# Nanobody design against an Enterococcus HTH LytTR-type domain-containing protein

Target: MDKGVKIQLEIGREWVQPEVQIRAAEEQIGARIARCFDTYQEEQLVIKVKDASVFVTKADIVYIEIFNKIVTLYTENEVYSFRRSLAALKEELPSGQFLQVSKSALVNTKAIQKLEVAFSGNLYAYLKNGQKITVSRRFVEQLKQHLGMNERRRFL

Starting nanobody, numbered sequentially: EVQLVESGGGVVQPGGSLRLSCAASGFTFSDYYTYWYRQAAGIERELIASITDDGDTNYVDSVKGRFTISRDNSENTMYLQMNSLRAEDTGLYYCASIVAIDPSIPGRGRLYWGQGTLVTVSS

All structures and outcomes here were computed, and none was confirmed by experiment.

## CDR3 and the target strand around Val79

With proline 106 to glutamine and arginine 108 to serine in CDR3, the binder was expected to bind far less tightly. Pro106 had rested on target Ala52, while Arg108 lay against target Tyr80 and paired with Glu78. No reliable pose emerged, plausibly because serine offers neither arginine's reach nor its charge. The starting sequence remained the parent, the best design so far.

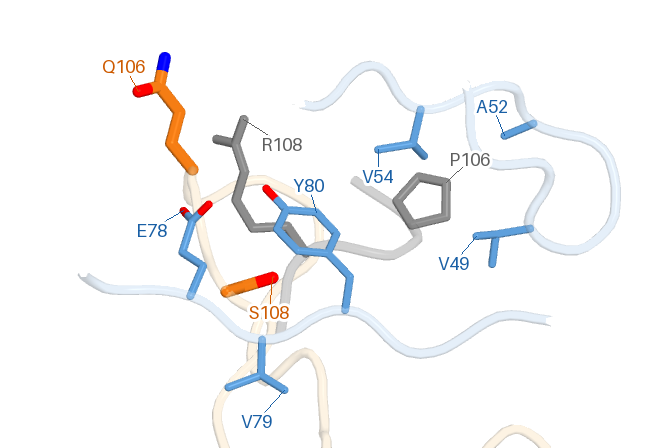
Proline 106 to glutamine and arginine 108 to serine, overlaid on the parent's pose near target Ala52, Glu78 and Tyr80 (old side chains gray, new orange, target blue). The close-ups each come from a single predicted structure, whose polar contacts are dashed; the text goes by what most predictions agree on, which may be fewer bonds.

Introduced into the parent, glycine 107 to phenylalanine and glycine 109 to valine produced a predicted loss in binding. Gly107 had grazed the target, and Gly109 had hydrogen-bonded backbone to backbone with target Val79. Larger residues may have hindered that close approach, though the new pose was uncertain.

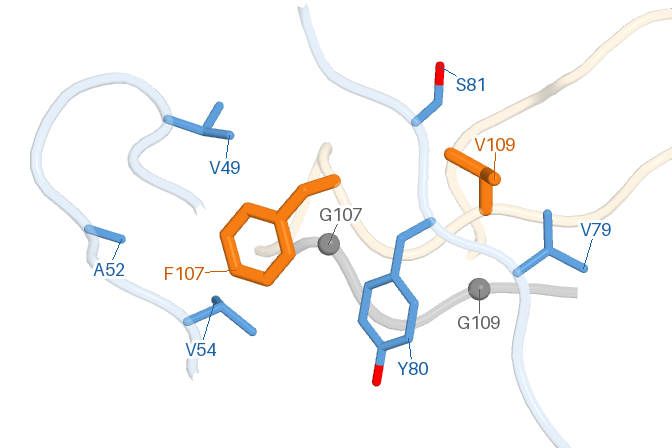
Glycine 107 to phenylalanine and glycine 109 to valine, near target Val49, Val79 and Tyr80.

The design with isoleucine 98 to tyrosine and arginine 108 to tyrosine was predicted to engage the target far less strongly than the parent. It could not be placed reliably. Tyrosine cannot reproduce the salt bridge to target Glu78, and its ring may have fitted poorly where Ile98 met target Val79.

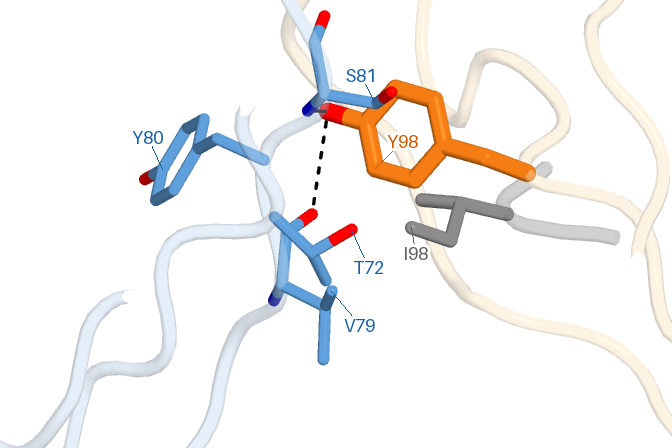
Isoleucine 98 to tyrosine, near target Thr72 and Val79.

## The CDR loops and target Lys50, Ile70 and Arg83

I'd call aspartate 31 to asparagine in CDR1, with isoleucine 101 to leucine in CDR3, a predicted loser for binding. The original residues had only brushed target Lys50 and Glu78, respectively. Such light contacts did not explain the loss, and there was no dependable new pose to inspect.

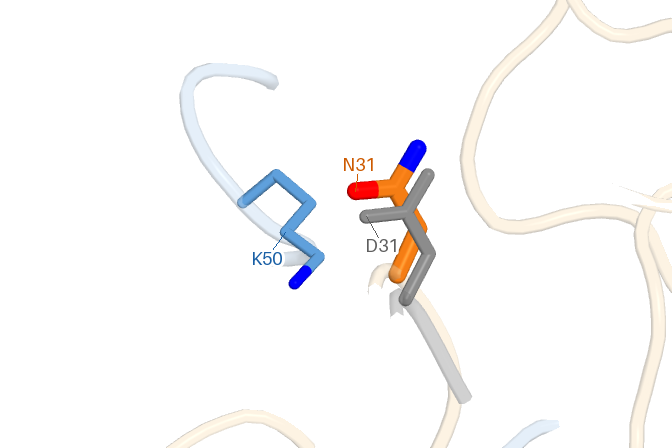
Aspartate 31 to asparagine, near target Lys50.

Against the parent, aspartate 53 to asparagine, aspartate 56 to phenylalanine and leucine 111 to asparagine were predicted to leave a poorer binder. The CDR2 aspartates had formed salt bridges with target Lys50 and Arg83, while Leu111 skimmed target Tyr74 and Val79. Removing the charges may have hurt, but the pose was unresolved.

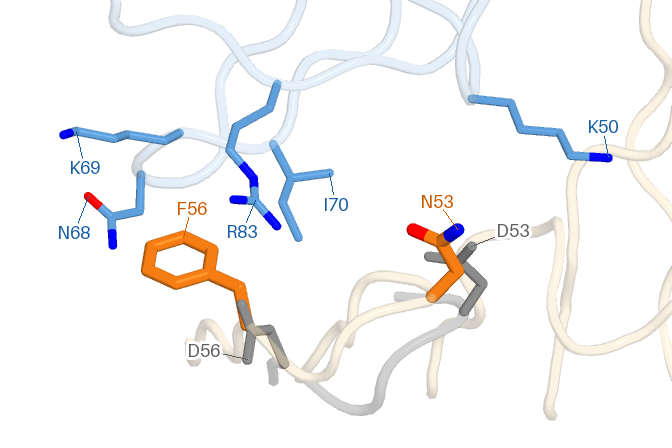
Aspartate 53 to asparagine and aspartate 56 to phenylalanine, near target Lys50 and Arg83.

Carrying tyrosine 33 to isoleucine and threonine 52 to phenylalanine, the binder underperformed the parent in predicted binding. Both original residues had leaned on target Ile70, and Thr52 had hydrogen-bonded to target Arg83. Phenylalanine has no hydroxyl and needs more room, a possible reason why no convincing pose appeared.

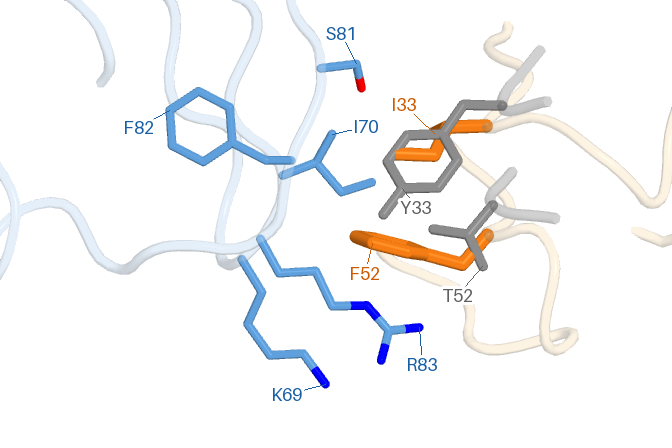
Tyrosine 33 to isoleucine and threonine 52 to phenylalanine, near target Ile70, Ser81 and Arg83.

With phenylalanine 29 to valine, tyrosine 33 to isoleucine and aspartate 54 to glycine, the binder was expected to bind about as tightly, so the parent stayed. Position 29 had no steady contact, and Ile33 scarcely reached target Ile70 and Ser81. Target Arg83 lost its Asp54 salt bridge and Thr52 hydrogen bond. That Ile33 was tolerated here cast suspicion on Phe52 in the previous design.

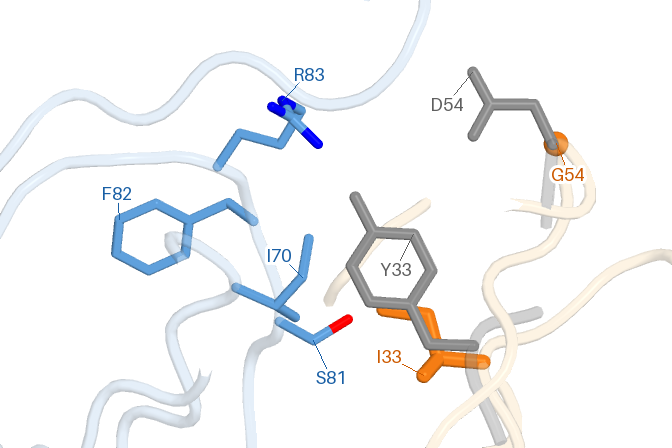
Tyrosine 33 to isoleucine and aspartate 54 to glycine, near target Ile70, Ser81 and Arg83.

Together, aspartate 31 to tyrosine, asparagine 58 to tyrosine and glycine 109 to asparagine produced a loss in computed binding. Asn58 in CDR2 had sat against target Phe67 and hydrogen-bonded to Asn68. Added bulk there or at binder position 109 could have interfered, but the pose was too uncertain to tell.

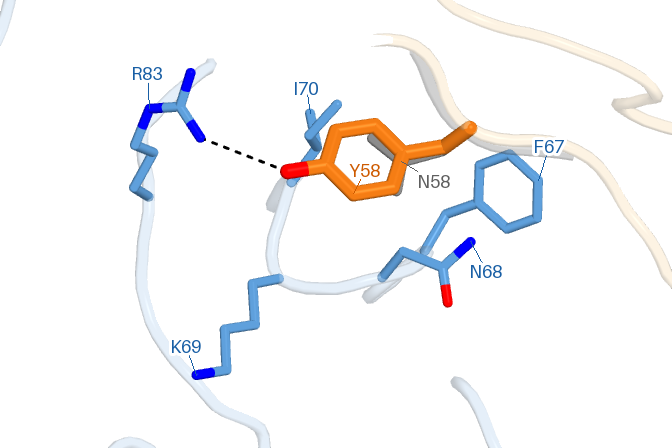
Asparagine 58 to tyrosine, near target Phe67 and Asn68.

The design with isoleucine 101 to tyrosine and glycine 109 to arginine was modelled as engaging the target far less strongly. Again, replacing Gly109 came with an unreliable pose. Glycine's flexibility and lack of a side chain may have eased its backbone pairing with target Val79.

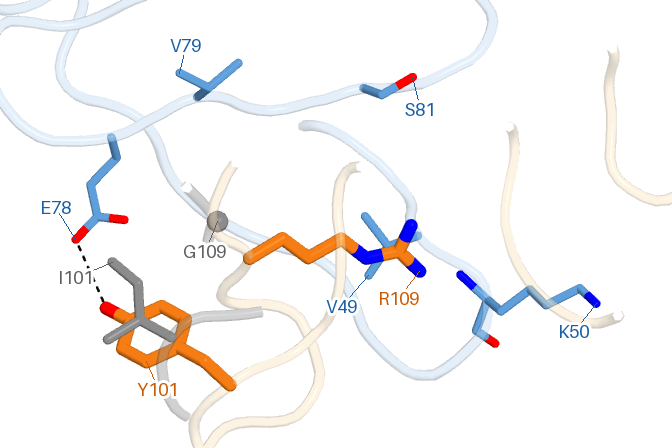
Isoleucine 101 to tyrosine and glycine 109 to arginine, near target Glu78 and Val79.

## The target patches around Phe67 and Val49

I'd call serine 50 to glutamine, serine 104 to arginine and isoleucine 105 to phenylalanine a predicted winner, and this design became the parent. In CDR2, Ser50 had touched target Phe67, and the longer glutamine also reached Ile70. Positions 104 and 105 had no steady contact before or after. The added packing may have outweighed losing Thr52's hydrogen bond to target Arg83 and Pro106's contact with target Ala52.

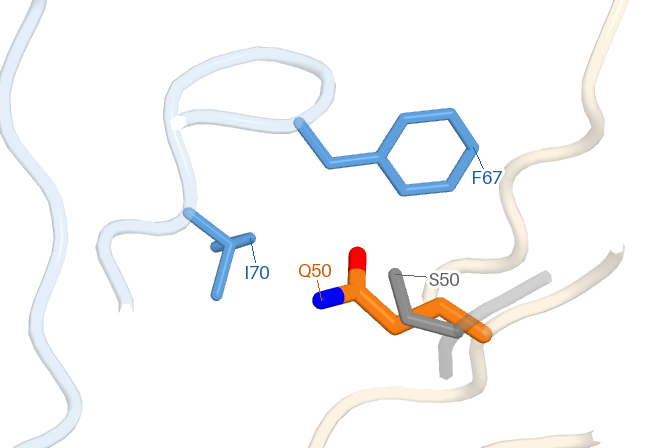
Serine 50 to glutamine, near target Phe67 and Ile70.

Against this new parent, aspartate 31 to asparagine and asparagine 58 to glutamine were predicted to leave a poorer binder. Position 31 kept a backbone hydrogen bond with target Lys50, position 58 still met target Phe67 and Asn68, and Ile101 gained packing against target Glu78. The contacts did not account for the loss.

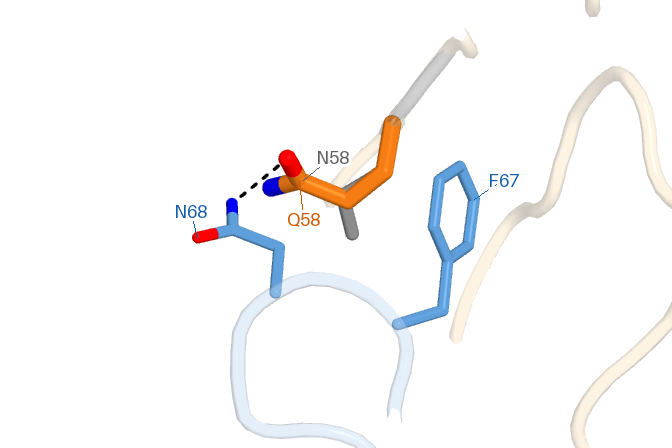
Asparagine 58 to glutamine near target Phe67 and Asn68, with the parent overlaid on the new pose.

Carrying tyrosine 33 to methionine, proline 106 to methionine and glycine 107 to phenylalanine, the binder fell short of the parent in predicted binding. Phe107 kept the backbone bond to target Ser81 and added packing against Val49, Val54 and Tyr80. However, position 33 lost target Ser81 and position 106 lost target Val49. The new aromatic contacts apparently did not compensate.

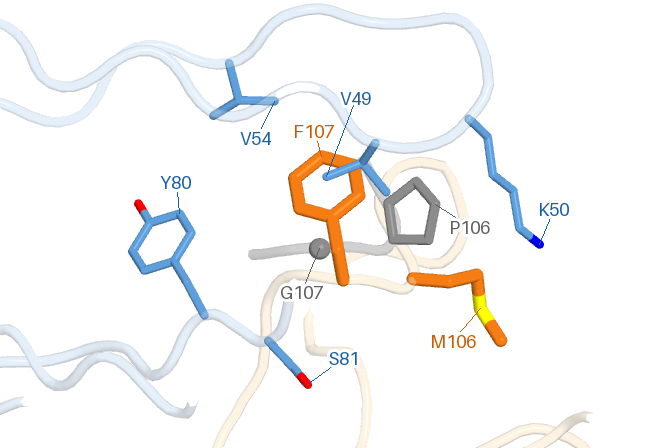
Proline 106 to methionine and glycine 107 to phenylalanine, near target Val49, Val54 and Tyr80.

With tyrosine 32 to glutamine and aspartate 54 to glycine, the binder was expected to bind more tightly, and both changes were carried forward. Neither new residue held a steady contact, and the Asp54 salt bridge to target Arg83 disappeared. The benefit may have been indirect: Phe105 settled onto the hydrophobic target residues Val49 and Ala52, while Ile101 took over from Arg108 in packing against target Glu78.

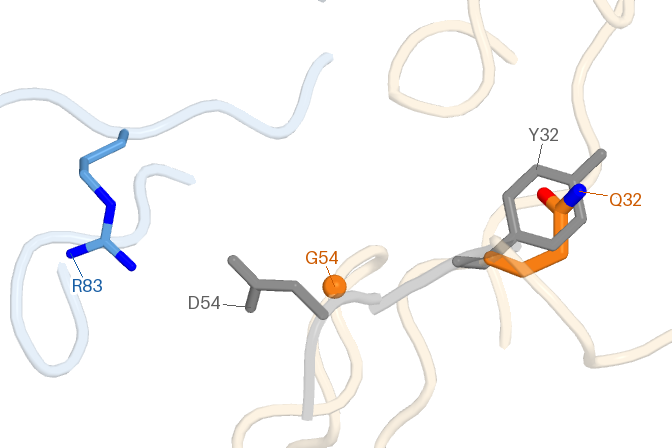
Tyrosine 32 to glutamine and aspartate 54 to glycine, with target Arg83.

Introduced into that parent, glutamine 50 to tryptophan and arginine 108 to lysine produced a large predicted loss in binding. No trustworthy pose remained. Tryptophan may have crowded target Phe67 and Ile70. Lysine kept the charge but lacked the flat guanidinium group that probably helped Arg108 engage target Glu78 and Tyr80 together.

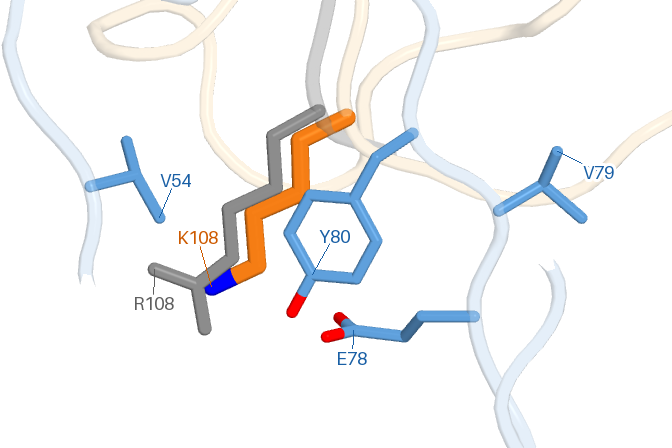
Arginine 108 to lysine, near target Glu78 and Tyr80.

## The CDR loops and the framework face

The design with phenylalanine 29 to isoleucine in CDR1 and alanine 100 to serine in CDR3 was predicted to engage the target more strongly, and became the parent. Neither position had a steady contact before or after, but the binder shifted. Framework Glu46 and Leu47 gained packing against target Phe67 and Ile70, respectively, and Gln50 hydrogen-bonded to target Ser81. Meanwhile, Tyr33 left target Ile70 and Glu44 left target Lys132. Altered loop shape may have driven the move.

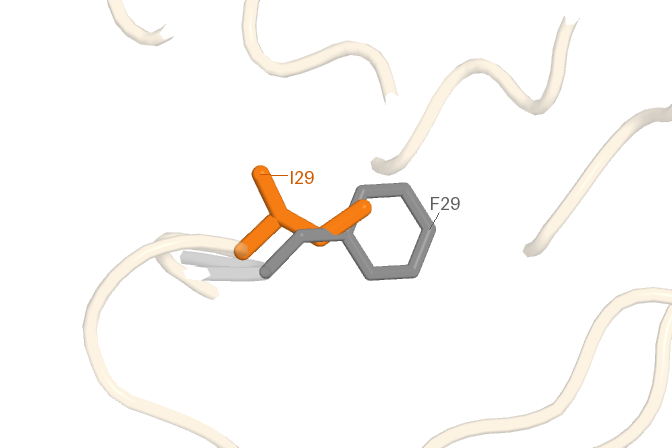
Phenylalanine 29 to isoleucine, with no target residue close enough to draw.

I'd call glutamine 32 back to tyrosine, with phenylalanine 105 to isoleucine, a heavy loser in predicted binding. Phe105 had covered target Ala52 and Val54, whereas Ile105, like either residue at 32, made no lasting contact. The pose shifted, undoing the new framework packing and Tyr35's hydrogen bond to target Ser81. The ring may have anchored CDR3, though the reversion could also have contributed.

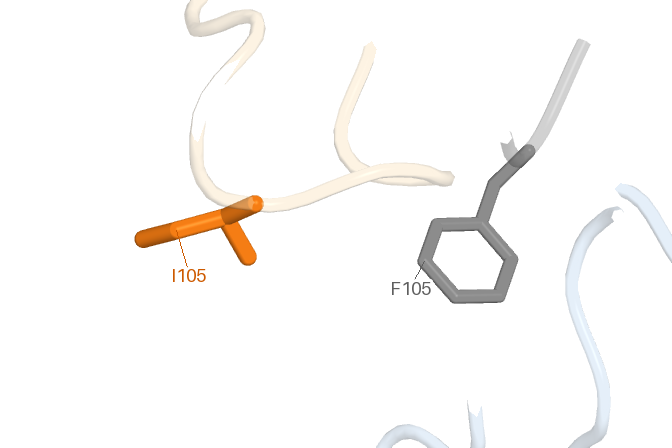
Phenylalanine 105 to isoleucine, with the parent overlaid on the new pose and no target residue close enough to draw.

Against the parent, aspartate 53 to glycine, tyrosine 59 to histidine and glycine 109 to glutamate were predicted to leave a far poorer binder. The salt bridge to target Lys50 and position 59's backbone hydrogen bond with target Asn68 vanished, and a shift again undid the new framework packing. Glu109 still paired with target Val79, so this loss did not come from breaking that bond.

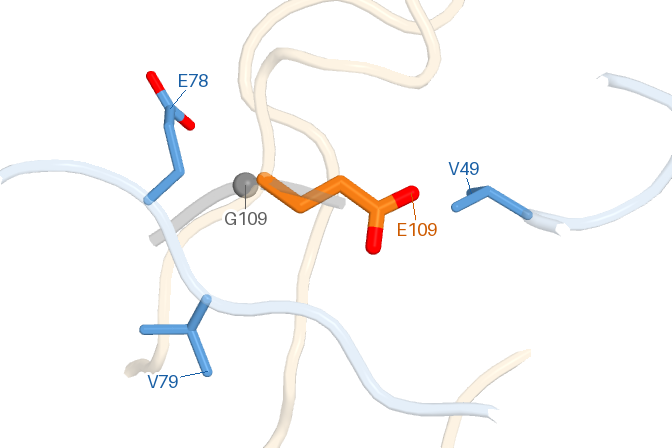
Glycine 109 to glutamate, near target Val49, Glu78 and Val79.

## The whole interface

The best design carried Ile29, Gln32, Gln50, Gly54, Ser100, Arg104 and Phe105. It was predicted to bind far better than the start, with moderate confidence in its interface.

Final nanobody: EVQLVESGGGVVQPGGSLRLSCAASGFTISDQYTYWYRQAAGIERELIAQITDGGDTNYVDSVKGRFTISRDNSENTMYLQMNSLRAEDTGLYYCASIVSIDPRFPGRGRLYWGQGTLVTVSS

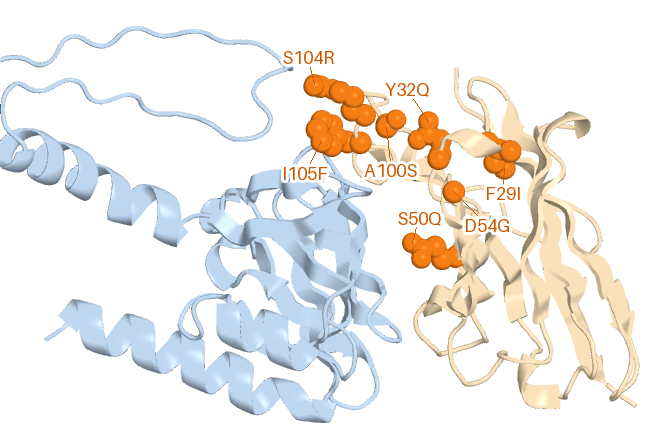
The final complex, with the target pale blue, the binder pale orange and the changed side chains as orange spheres.

The predictions favored a CDR3 lying along the target's strand, with Gly107 and Gly109 bonded to the backbone of target Ser81 and Val79, and Arg108 holding target Glu78 and Tyr80. Hydrophobic side chains flanked it: Ile98 and Leu111 on target Val79, and aromatic Phe105 on target Ala52 and Val54.

Elsewhere, they favored hydrophobic Leu47 against target Phe67 and Ile70, hydrogen bonds from Tyr35 and Gln50 to target Ser81 and from Asn58 to target Arg83, and an acidic residue at 53 facing target Lys50. The charge at binder position 54 was dispensable.

They disfavored designs that replaced the binder's Asp53, Pro106, Arg108 or Gly109, or put large rings at 50, 52 or 107. Because changes always came in groups, these single-position preferences remain inferences.